# Side-chain swaps in an antibody Fv against bacterial glutaredoxin

The target was a bacterial glutaredoxin: MPPVVIYTTAWCPYCIRAKQLLQRKGVDFQEIACDGKPELRAELARKAGSTTVPQIWIGETHVGGCDDLHALERAGKLDALLSA

The starting Fv, numbered sequentially along each chain, was: VH: EVKLLESGGGLVQPGGSQKLSCAASGFTDNYFWMSWVRQAPGKGLEWIGEINEDGSTTNYTPSLKDKFIISRDNAKNTLYLQMSKVRSEDTALYYCARPDDSGREYWGQGTTLTVSS VL: DIVMTQAAFSNPVTLGTSASISCRSSKSFSDSEALKLLYWYLQKPGQSPQLLIYQLSKRASGVPDRFSSSGSGTDFTLRISRVEAEDVGVYYCAQALDPPYTFGGGTKLEIK

Predicted structure:
Amino acid sequence: MPPVVIYTTAWCPYCIRAKQLLQRKGVDFQEIACDGKPELRAELARKAGSTTVPQIWIGETHVGGCDDLHALERAGKLDALLSA
Amino acid sequence: EVKLLESGGGLVQPGGSQKLSCAASGFTDNYFWMSWVRQAPGKGLEWIGEINEDGSTTNYTPSLKDKFIISRDNAKNTLYLQMSKVRSEDTALYYCARPDDSGREYWGQGTTLTVSS
Amino acid sequence: DIVMTQAAFSNPVTLGTSASISCRSSKSFSDSEALKLLYWYLQKPGQSPQLLIYQLSKRASGVPDRFSSSGSGTDFTLRISRVEAEDVGVYYCAQALDPPYTFGGGTKLEIK
Repeated sequence: MPPVVIYTTAWCPYCIRAKQLLQRKGVDFQEIACDGKPELRAELARKAGSTTVPQIWIGETHVGGCDDLHALERAGKLDALLSA
Repeated sequence: EVKLLESGGGLVQPGGSQKLSCAASGFTDNYFWMSWVRQAPGKGLEWIGEINEDGSTTNYTPSLKDKFIISRDNAKNTLYLQMSKVRSEDTALYYCARPDDSGREYWGQGTTLTVSS
Repeated sequence: DIVMTQAAFSNPVTLGTSASISCRSSKSFSDSEALKLLYWYLQKPGQSPQLLIYQLSKRASGVPDRFSSSGSGTDFTLRISRVEAEDVGVYYCAQALDPPYTFGGGTKLEIK
């Protein structure tokens, strides 16, 4: 299973919804909490082109945010990405 | 030293338009969603909607989405609520709200919109 | 829309005793992540709402440890040990499971 990383904050319902989907898939993801750490938001600007959360990577693939993750699931593509 | 201050309320005729503002001061970043919440006289709290950090995503209470528009101008540290087609039911005290990293949530004092018949 | 139901009034309490405020959701908070989308607010007389509890059970900054919150499924409780005069106000539960986010109708805490 490729490494799964999610950038979050505590006040982010979409971060919670994204983690809920990953947990249903049995994923042991790494959460990077951005609360009180503006350097991590700057890192998102460089890596994702946006400072918004959540931001999700599966291996080298930048999935995007919560809506993007759920779109992969609705299209039946998320399991294949998690299995690569 | 941090605060939110709503403005732009007042008396509006039914069917009219109004733009409310929420000035944010003392904050060091714009990395948080912001919300509008209202409270009709003698009633509870009603969530109107929210806007994400850079303004690219908004969500609304469905009954309000055709008449209210949330926007933000991060250069001015200001959140907006554009209201149209107002009705007497829109009479309320309007609050803006914003969390921070330390388990705090800031609310303004609110601005009152009164829709006369 | 998810309906959050609260009684309009708590039983009046004597200062220094405990109070409980109940909240019921029309939709189940079905797992541990969903439970983090339950919040409690206090509105003191003449003031703006203030956050008391976030993520079901975490106290907001500056909230004393005599406030606690628990629950699961559809049933949630805010508990106040050693009630003080400044605790008077209206307590709202709130959900962020799905937009529109909704508040309960509020429960007024009364002191004997």

All structures and binding effects described here were predicted by computation, and none was measured.

## Around target W11 and the neighbouring helix

The first variant combined heavy E105Y with light E33L and came out ahead of the starting design in the prediction. In CDR-H3, heavy E105 had only grazed target W11, whereas the tyrosine packed against it. In CDR-L1, light E33 had formed a salt bridge with target K19 and a hydrogen bond with Q23. Leucine gave up both, but still lay against target K19, Q20 and Q23 and also reached I16. Added nonpolar contact may have outweighed the lost polar bonds, though neither swap was tested alone. Both were carried into the running best.

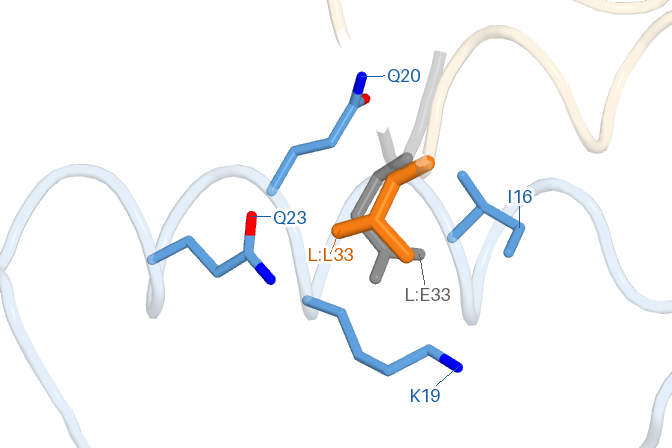
Light E33L beside target I16, K19, Q20 and Q23, with the old side chain in gray, the new one in orange and target residues in blue. The close-ups each come from a single predicted structure, whose polar contacts are dashed; a bond that most other predictions lack is treated as absent in the text.

Heavy P99Y/D101E, both in CDR-H3, gave a large predicted loss and was dropped. Heavy P99 had rested on target W11, and heavy D101 on target D35 and G36. The variant could not be placed reliably on the target, so its new contacts were unknown. Replacing a compact, rigid proline with tyrosine may have crowded the site or reshaped the loop, but the longer acid could also have contributed.

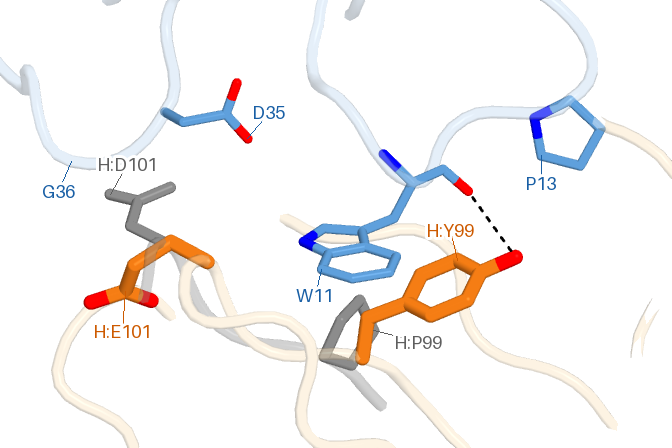
Heavy P99Y/D101E with target W11, P13, D35 and G36.

Heavy Y31F with light L37F was far inferior by the score, leaving the running best unchanged. In CDR-H1, heavy Y31 had packed against target R41 and T51 and bonded to R41 through its backbone. In CDR-L1, light L37 had sat against target P13 and I16. No dependable complex emerged. Since phenylalanine preserved the ring at heavy 31, the change of shape at light 37 seemed the likelier cause.

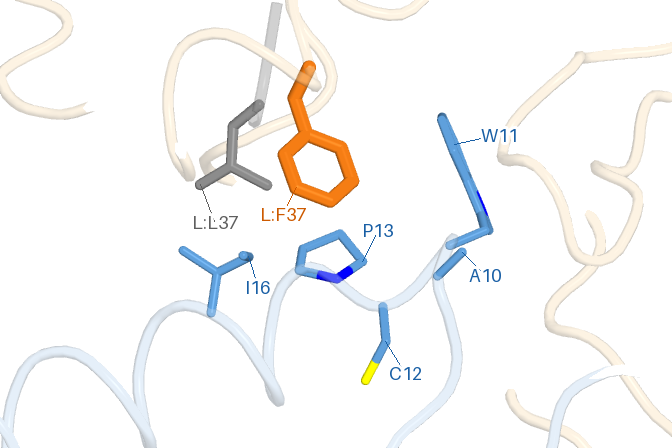
Light L37F among target A10, W11, C12, P13 and I16.

## The light framework beside target W11

Light Y54N came out about level with the running best in the prediction and was not kept. This framework tyrosine had packed against target W11, and the smaller, polar asparagine did so too. An aromatic ring was apparently dispensable on this side of the tryptophan.

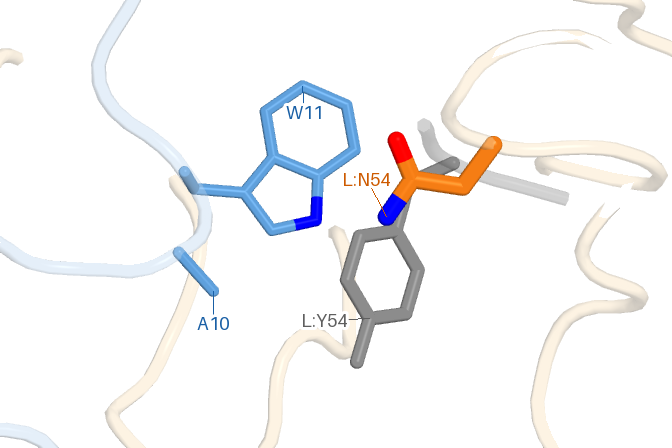
Light Y54N next to target A10 and W11.

Light Y54F brought no clear predicted change, so the tyrosine stayed. Phenylalanine preserved the contact with target W11, suggesting that the hydroxyl added little. Elsewhere, target Y14 gained packing from heavy E50 and a hydrogen bond from light Y101, without any evident net benefit.

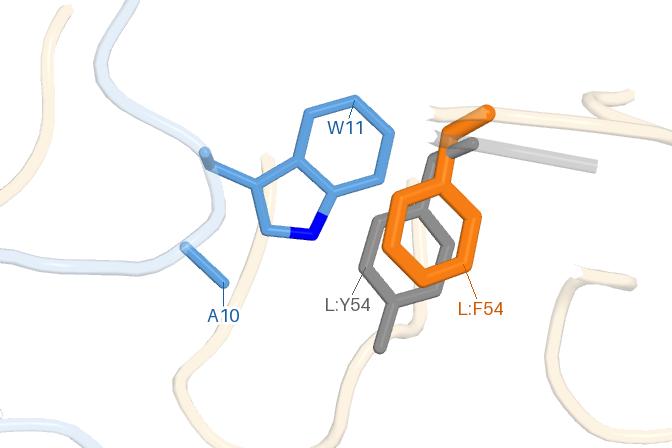
Light Y54F next to target A10 and W11.

## CDR contacts with target R41, W11, I16 and Y14

Heavy Y31F/Y105F was roughly equal by the score and was not adopted. Heavy F31 retained the packing against target R41 and T51, along with the backbone hydrogen bond to R41, while heavy F105 still lay against target W11. The rings seemed sufficient at both sites. This also strengthened the suspicion that light L37F had caused the earlier loss when paired with heavy Y31F.

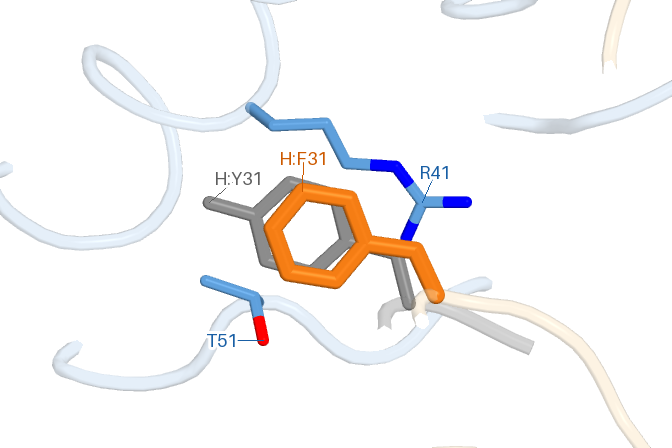
Heavy Y31F alongside target R41 and T51.

Light L37I, on its own, fell far behind in the prediction and was discarded. Leucine had contacted target P13 and I16, but with isoleucine no trustworthy binding arrangement was found. The two residues have the same size and similar hydrophobicity, with isoleucine branching closer to the backbone. That difference in shape may have disturbed CDR-L1 or its fit to the helix, although there were no new contacts to confirm it.

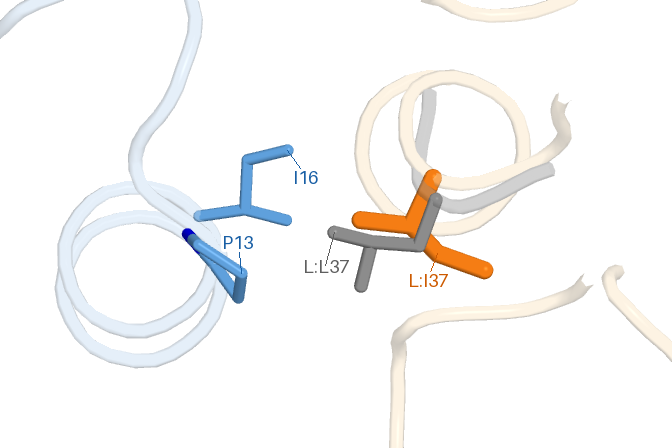
Light L37I beside target P13 and I16.

A predicted loss followed heavy E50D/D101L, and neither swap was retained. In CDR-H2, heavy E50 had hydrogen-bonded to target Y14, while aspartate, one carbon shorter, made no persistent contact. Heavy D101 had packed against target D35 and G36, whereas leucine only brushed G36. Light L33 also lost target I16, and light A96 lost its backbone bond to target R17. Both swaps gave up contacts, so either could have been responsible.

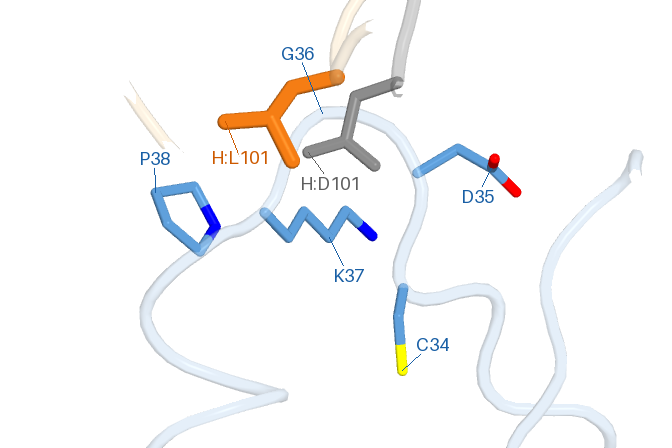
Heavy D101L near target C34, D35, G36, K37 and P38.

Light L33R/D98Y proved far inferior by the score and was set aside. Light L33 had covered target I16, K19, Q20 and Q23, and light D98 in CDR-L3 had just reached target R17. The new complex was too uncertain to interpret. Adding a positive charge near target K19 while removing a negative one near R17 plausibly made the binder a poorer match for this basic helix.

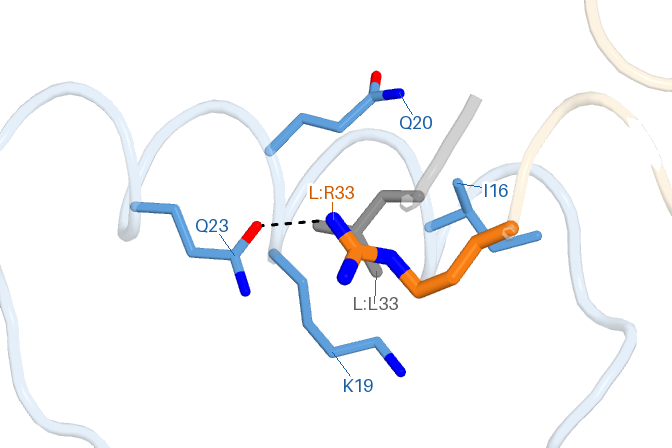
Light L33R facing target I16, K19, Q20 and Q23.

## The surroundings of target W11 and P13

Heavy Y105W with light Y39T came out behind in the prediction, and the running best stood. The new tryptophan packed against target W11 as the tyrosine had. In CDR-L1, however, light Y39 had also contacted target W11, and threonine no longer held any contact. Heavy D101 lost its packing against target D35 as well. Uncovering one side of target W11 was a reasonable explanation, though the extra bulk at heavy 105 could not be excluded.

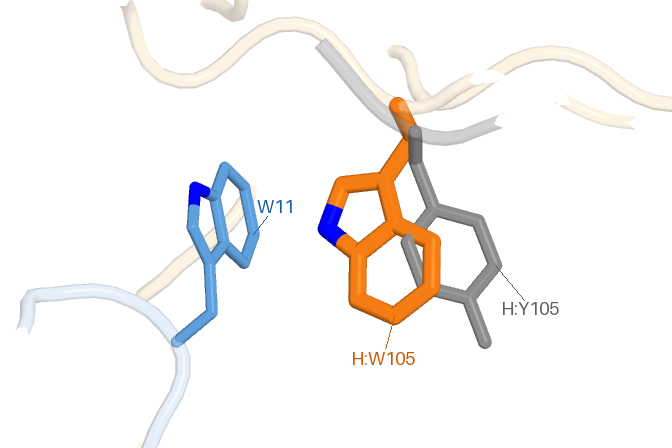
Heavy Y105W with target W11.

Light L37G/Y54E produced a predicted loss and went no further. Glycine reduced the leucine's packing against target P13 and I16 to a marginal touch on I16. Glutamate at light 54, unlike asparagine or phenylalanine, did not stay in contact with target W11. The effects spread, with heavy E50 losing its bond to target Y14, heavy D101 its packing on target D35, and light L33 its packing on target I16. Both swaps probably removed useful cover from a hydrophobic patch.

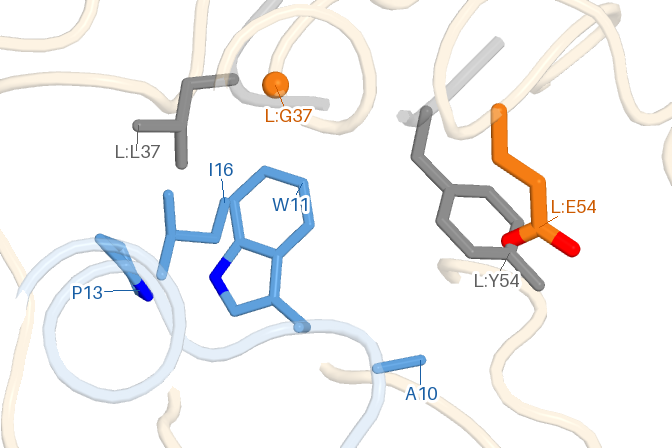
Light L37G/Y54E with target A10, W11, P13 and I16.

By the score, light L37Y/P99D was inferior, and it was not carried forward. Light P99 in CDR-L3 had only skimmed target Y14 and R17, and aspartate formed a salt bridge with R17. Tyrosine at light 37 kept target I16 but lost P13. Heavy N59 gained packing against target Y14, yet heavy E50 lost its bond to that residue, heavy Y31 its packing on target R41, and light L33 its contact with target I16. The new salt bridge apparently could not offset the disturbed fit.

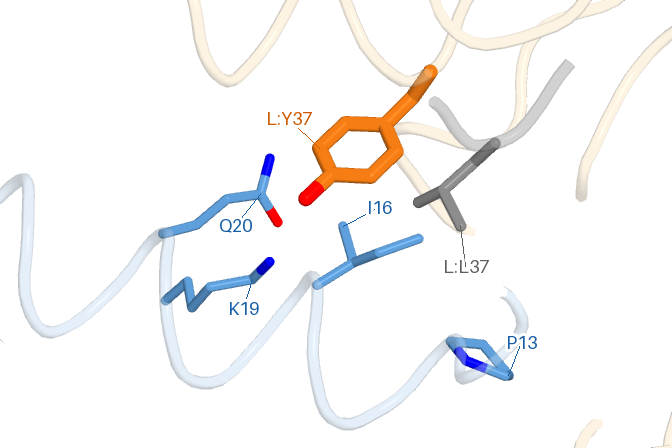
Light L37Y near target P13, I16, K19 and Q20.

## CDR-H1, CDR-H2 and CDR-L1

Heavy Y31D with light D31K led to a large predicted loss and was rejected. Heavy Y31 had lain against target R41 and T51, and light D31 had hydrogen-bonded to target Q20. The variant had no reliable placement on the target. An acid near target R41 might look attractive, but it cost the aromatic ring, while the lysine brought positive charge toward an already basic helix. Either might have hurt.

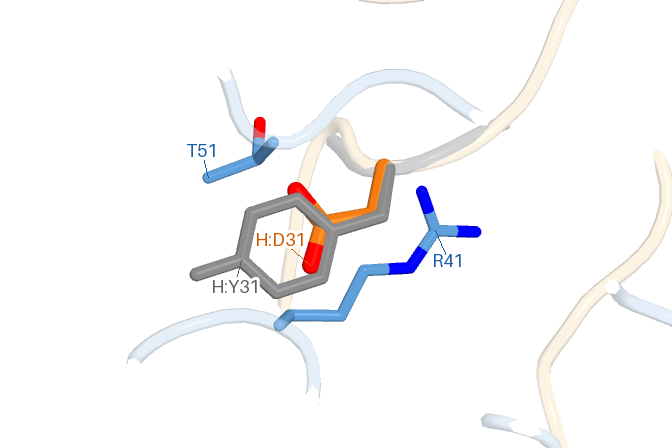
Heavy Y31D beside target R41 and T51.

Heavy D54E with light Y39R came out far ahead in the prediction, and both swaps entered the running best. In CDR-H2, heavy D54 had packed against target T52, and the longer glutamate kept that contact while reaching a hydrogen bond with S50. Light R39 packed against target W11, as the tyrosine had, and added a hydrogen bond to its backbone. Arginine can do both because its long chain ends in a flat group rich in hydrogen-bond donors. Light Y101 also gained a bond to target Y14. Each swap added a polar bond without sacrificing packing, which may explain the gain, but their shares could not be separated.

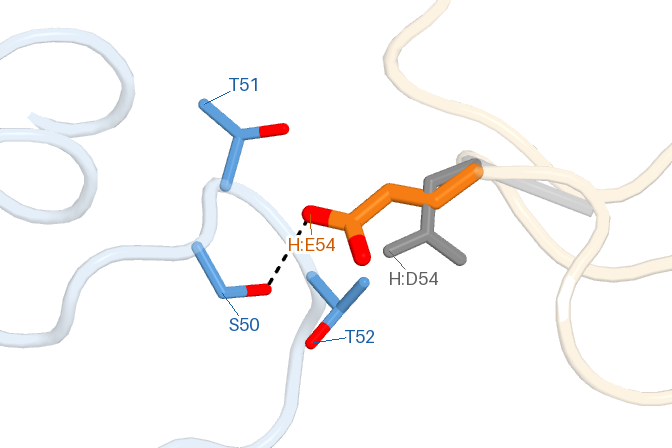
Heavy D54E alongside target S50, T51 and T52.

## The light loops along target R17 and Q20

Heavy Y105F with light L97H was far inferior to the new running best by the score and was dropped. Heavy F105 still packed against target W11. In CDR-L3, light L97 had bonded to target R17 through its backbone, whereas histidine bonded to target Q20 instead. Hydrogen bonds also disappeared between light A96 and target R17, light R39 and the target W11 backbone, and light Y101 and target Y14, although light Y101 gained packing on target P13. Heavy Y105F had been tolerated in an earlier pairing, so a shift of CDR-L3 caused by histidine seemed the more likely explanation.

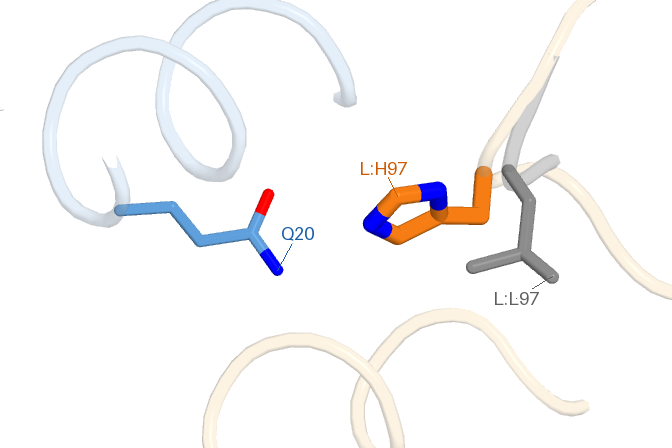
Light L97H with target Q20.

For light A34S/R39L, the result was a large predicted loss, and neither swap was kept. Light A34 had made only glancing contact with target I16 and Q20, and serine gained a hydrogen bond to Q20. Leucine at light 39 still packed against target W11, but its side chain could not bond to the backbone there. Light Y101 also lost its bond to target Y14. This suggested that the arginine's polar end mattered beyond packing alone, although the serine may have carried its own cost.

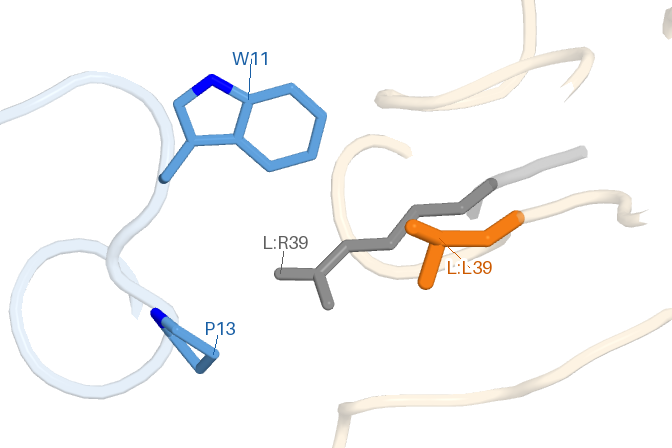
Light R39L beside target W11 and P13.

Light D31Q/L97V landed far behind in the prediction and was discarded. Light D31 had hydrogen-bonded to target Q20, but glutamine found no lasting partner. Valine at light 97 preserved the backbone bond to target R17. Light L33 and light K36 both lost their packing against target I16, and heavy E54 lost its bond to target S50. The aspartate may have helped seat CDR-L1 against the helix, though an effect of valine remained possible.

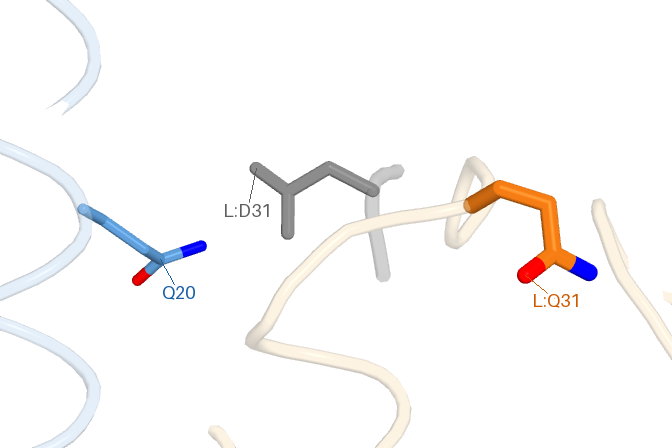
Light D31Q near target Q20.

Light P99L gave a predicted gain and joined the running best. Like the proline, leucine only grazed target Y14 and R17. Farther away, heavy F32 gained packing against target T9, and heavy D101 lost packing against target G36. The local contacts did not explain the gain. Removing proline's backbone constraint may have let the Fv settle slightly differently.

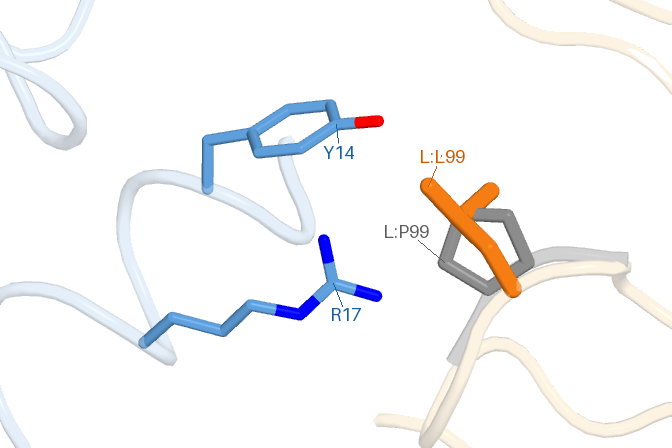
Light P99L next to target Y14 and R17.

## The whole interface

The best design overall carried heavy D54E/E105Y and light E33L/Y39R/P99L. It was far superior to the start by the score, and its interface was predicted with confidence.

Its sequence was: VH: EVKLLESGGGLVQPGGSQKLSCAASGFTDNYFWMSWVRQAPGKGLEWIGEINEEGSTTNYTPSLKDKFIISRDNAKNTLYLQMSKVRSEDTALYYCARPDDSGRYYWGQGTTLTVSS VL: DIVMTQAAFSNPVTLGTSASISCRSSKSFSDSLALKLLRWYLQKPGQSPQLLIYQLSKRASGVPDRFSSSGSGTDFTLRISRVEAEDVGVYYCAQALDLPYTFGGGTKLEIK

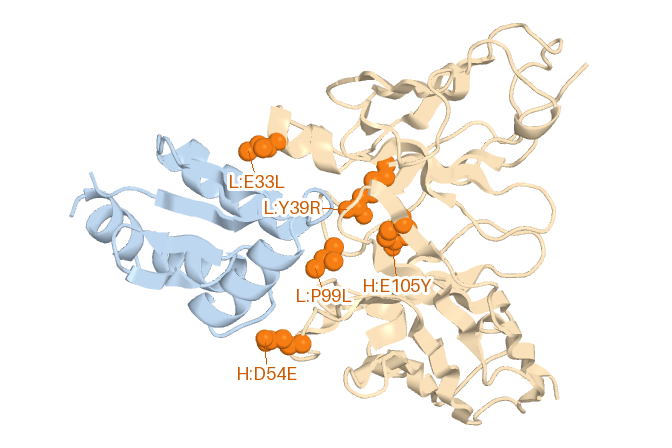
The whole final complex, with the target in pale blue, the binder in pale orange and the side chains that differ from the start as orange spheres.

Taken together, the predictions favored surrounding target W11, using heavy P99 and Y105 and light R39, L51 and Y54. An aromatic ring suited heavy 105, and light 39 did best with an arginine that both packed and bonded to the target backbone. Light 54 was more forgiving, accepting asparagine or phenylalanine.

Along the target helix from P13 to Q23, they favored leucines at light 33 and 37, an aspartate at light 31 for target Q20, and backbone bonds from light A96 and L97 to target R17. Leucine was preferred to proline at light 99 despite little direct contact. On the heavy side, the favored pattern was an aromatic ring at 31 against target R41 and T51, with glutamates at 50 and 54 long enough to reach target Y14 and the S50 to T52 loop, respectively. Heavy W33 against target Y14 and the salt bridge from heavy E53 to target R41 were present in both the starting and final designs, but were never varied.

The predictions argued most clearly against replacing light L37, since every variant that did so fell behind, even with isoleucine alone. With less certainty, because the swaps came in pairs, they also discouraged replacing heavy P99 or light L97, shortening heavy 50 or light 39, adding positive charge at light 31 or 33, and trading the rings at heavy 31 or light 54 for acids.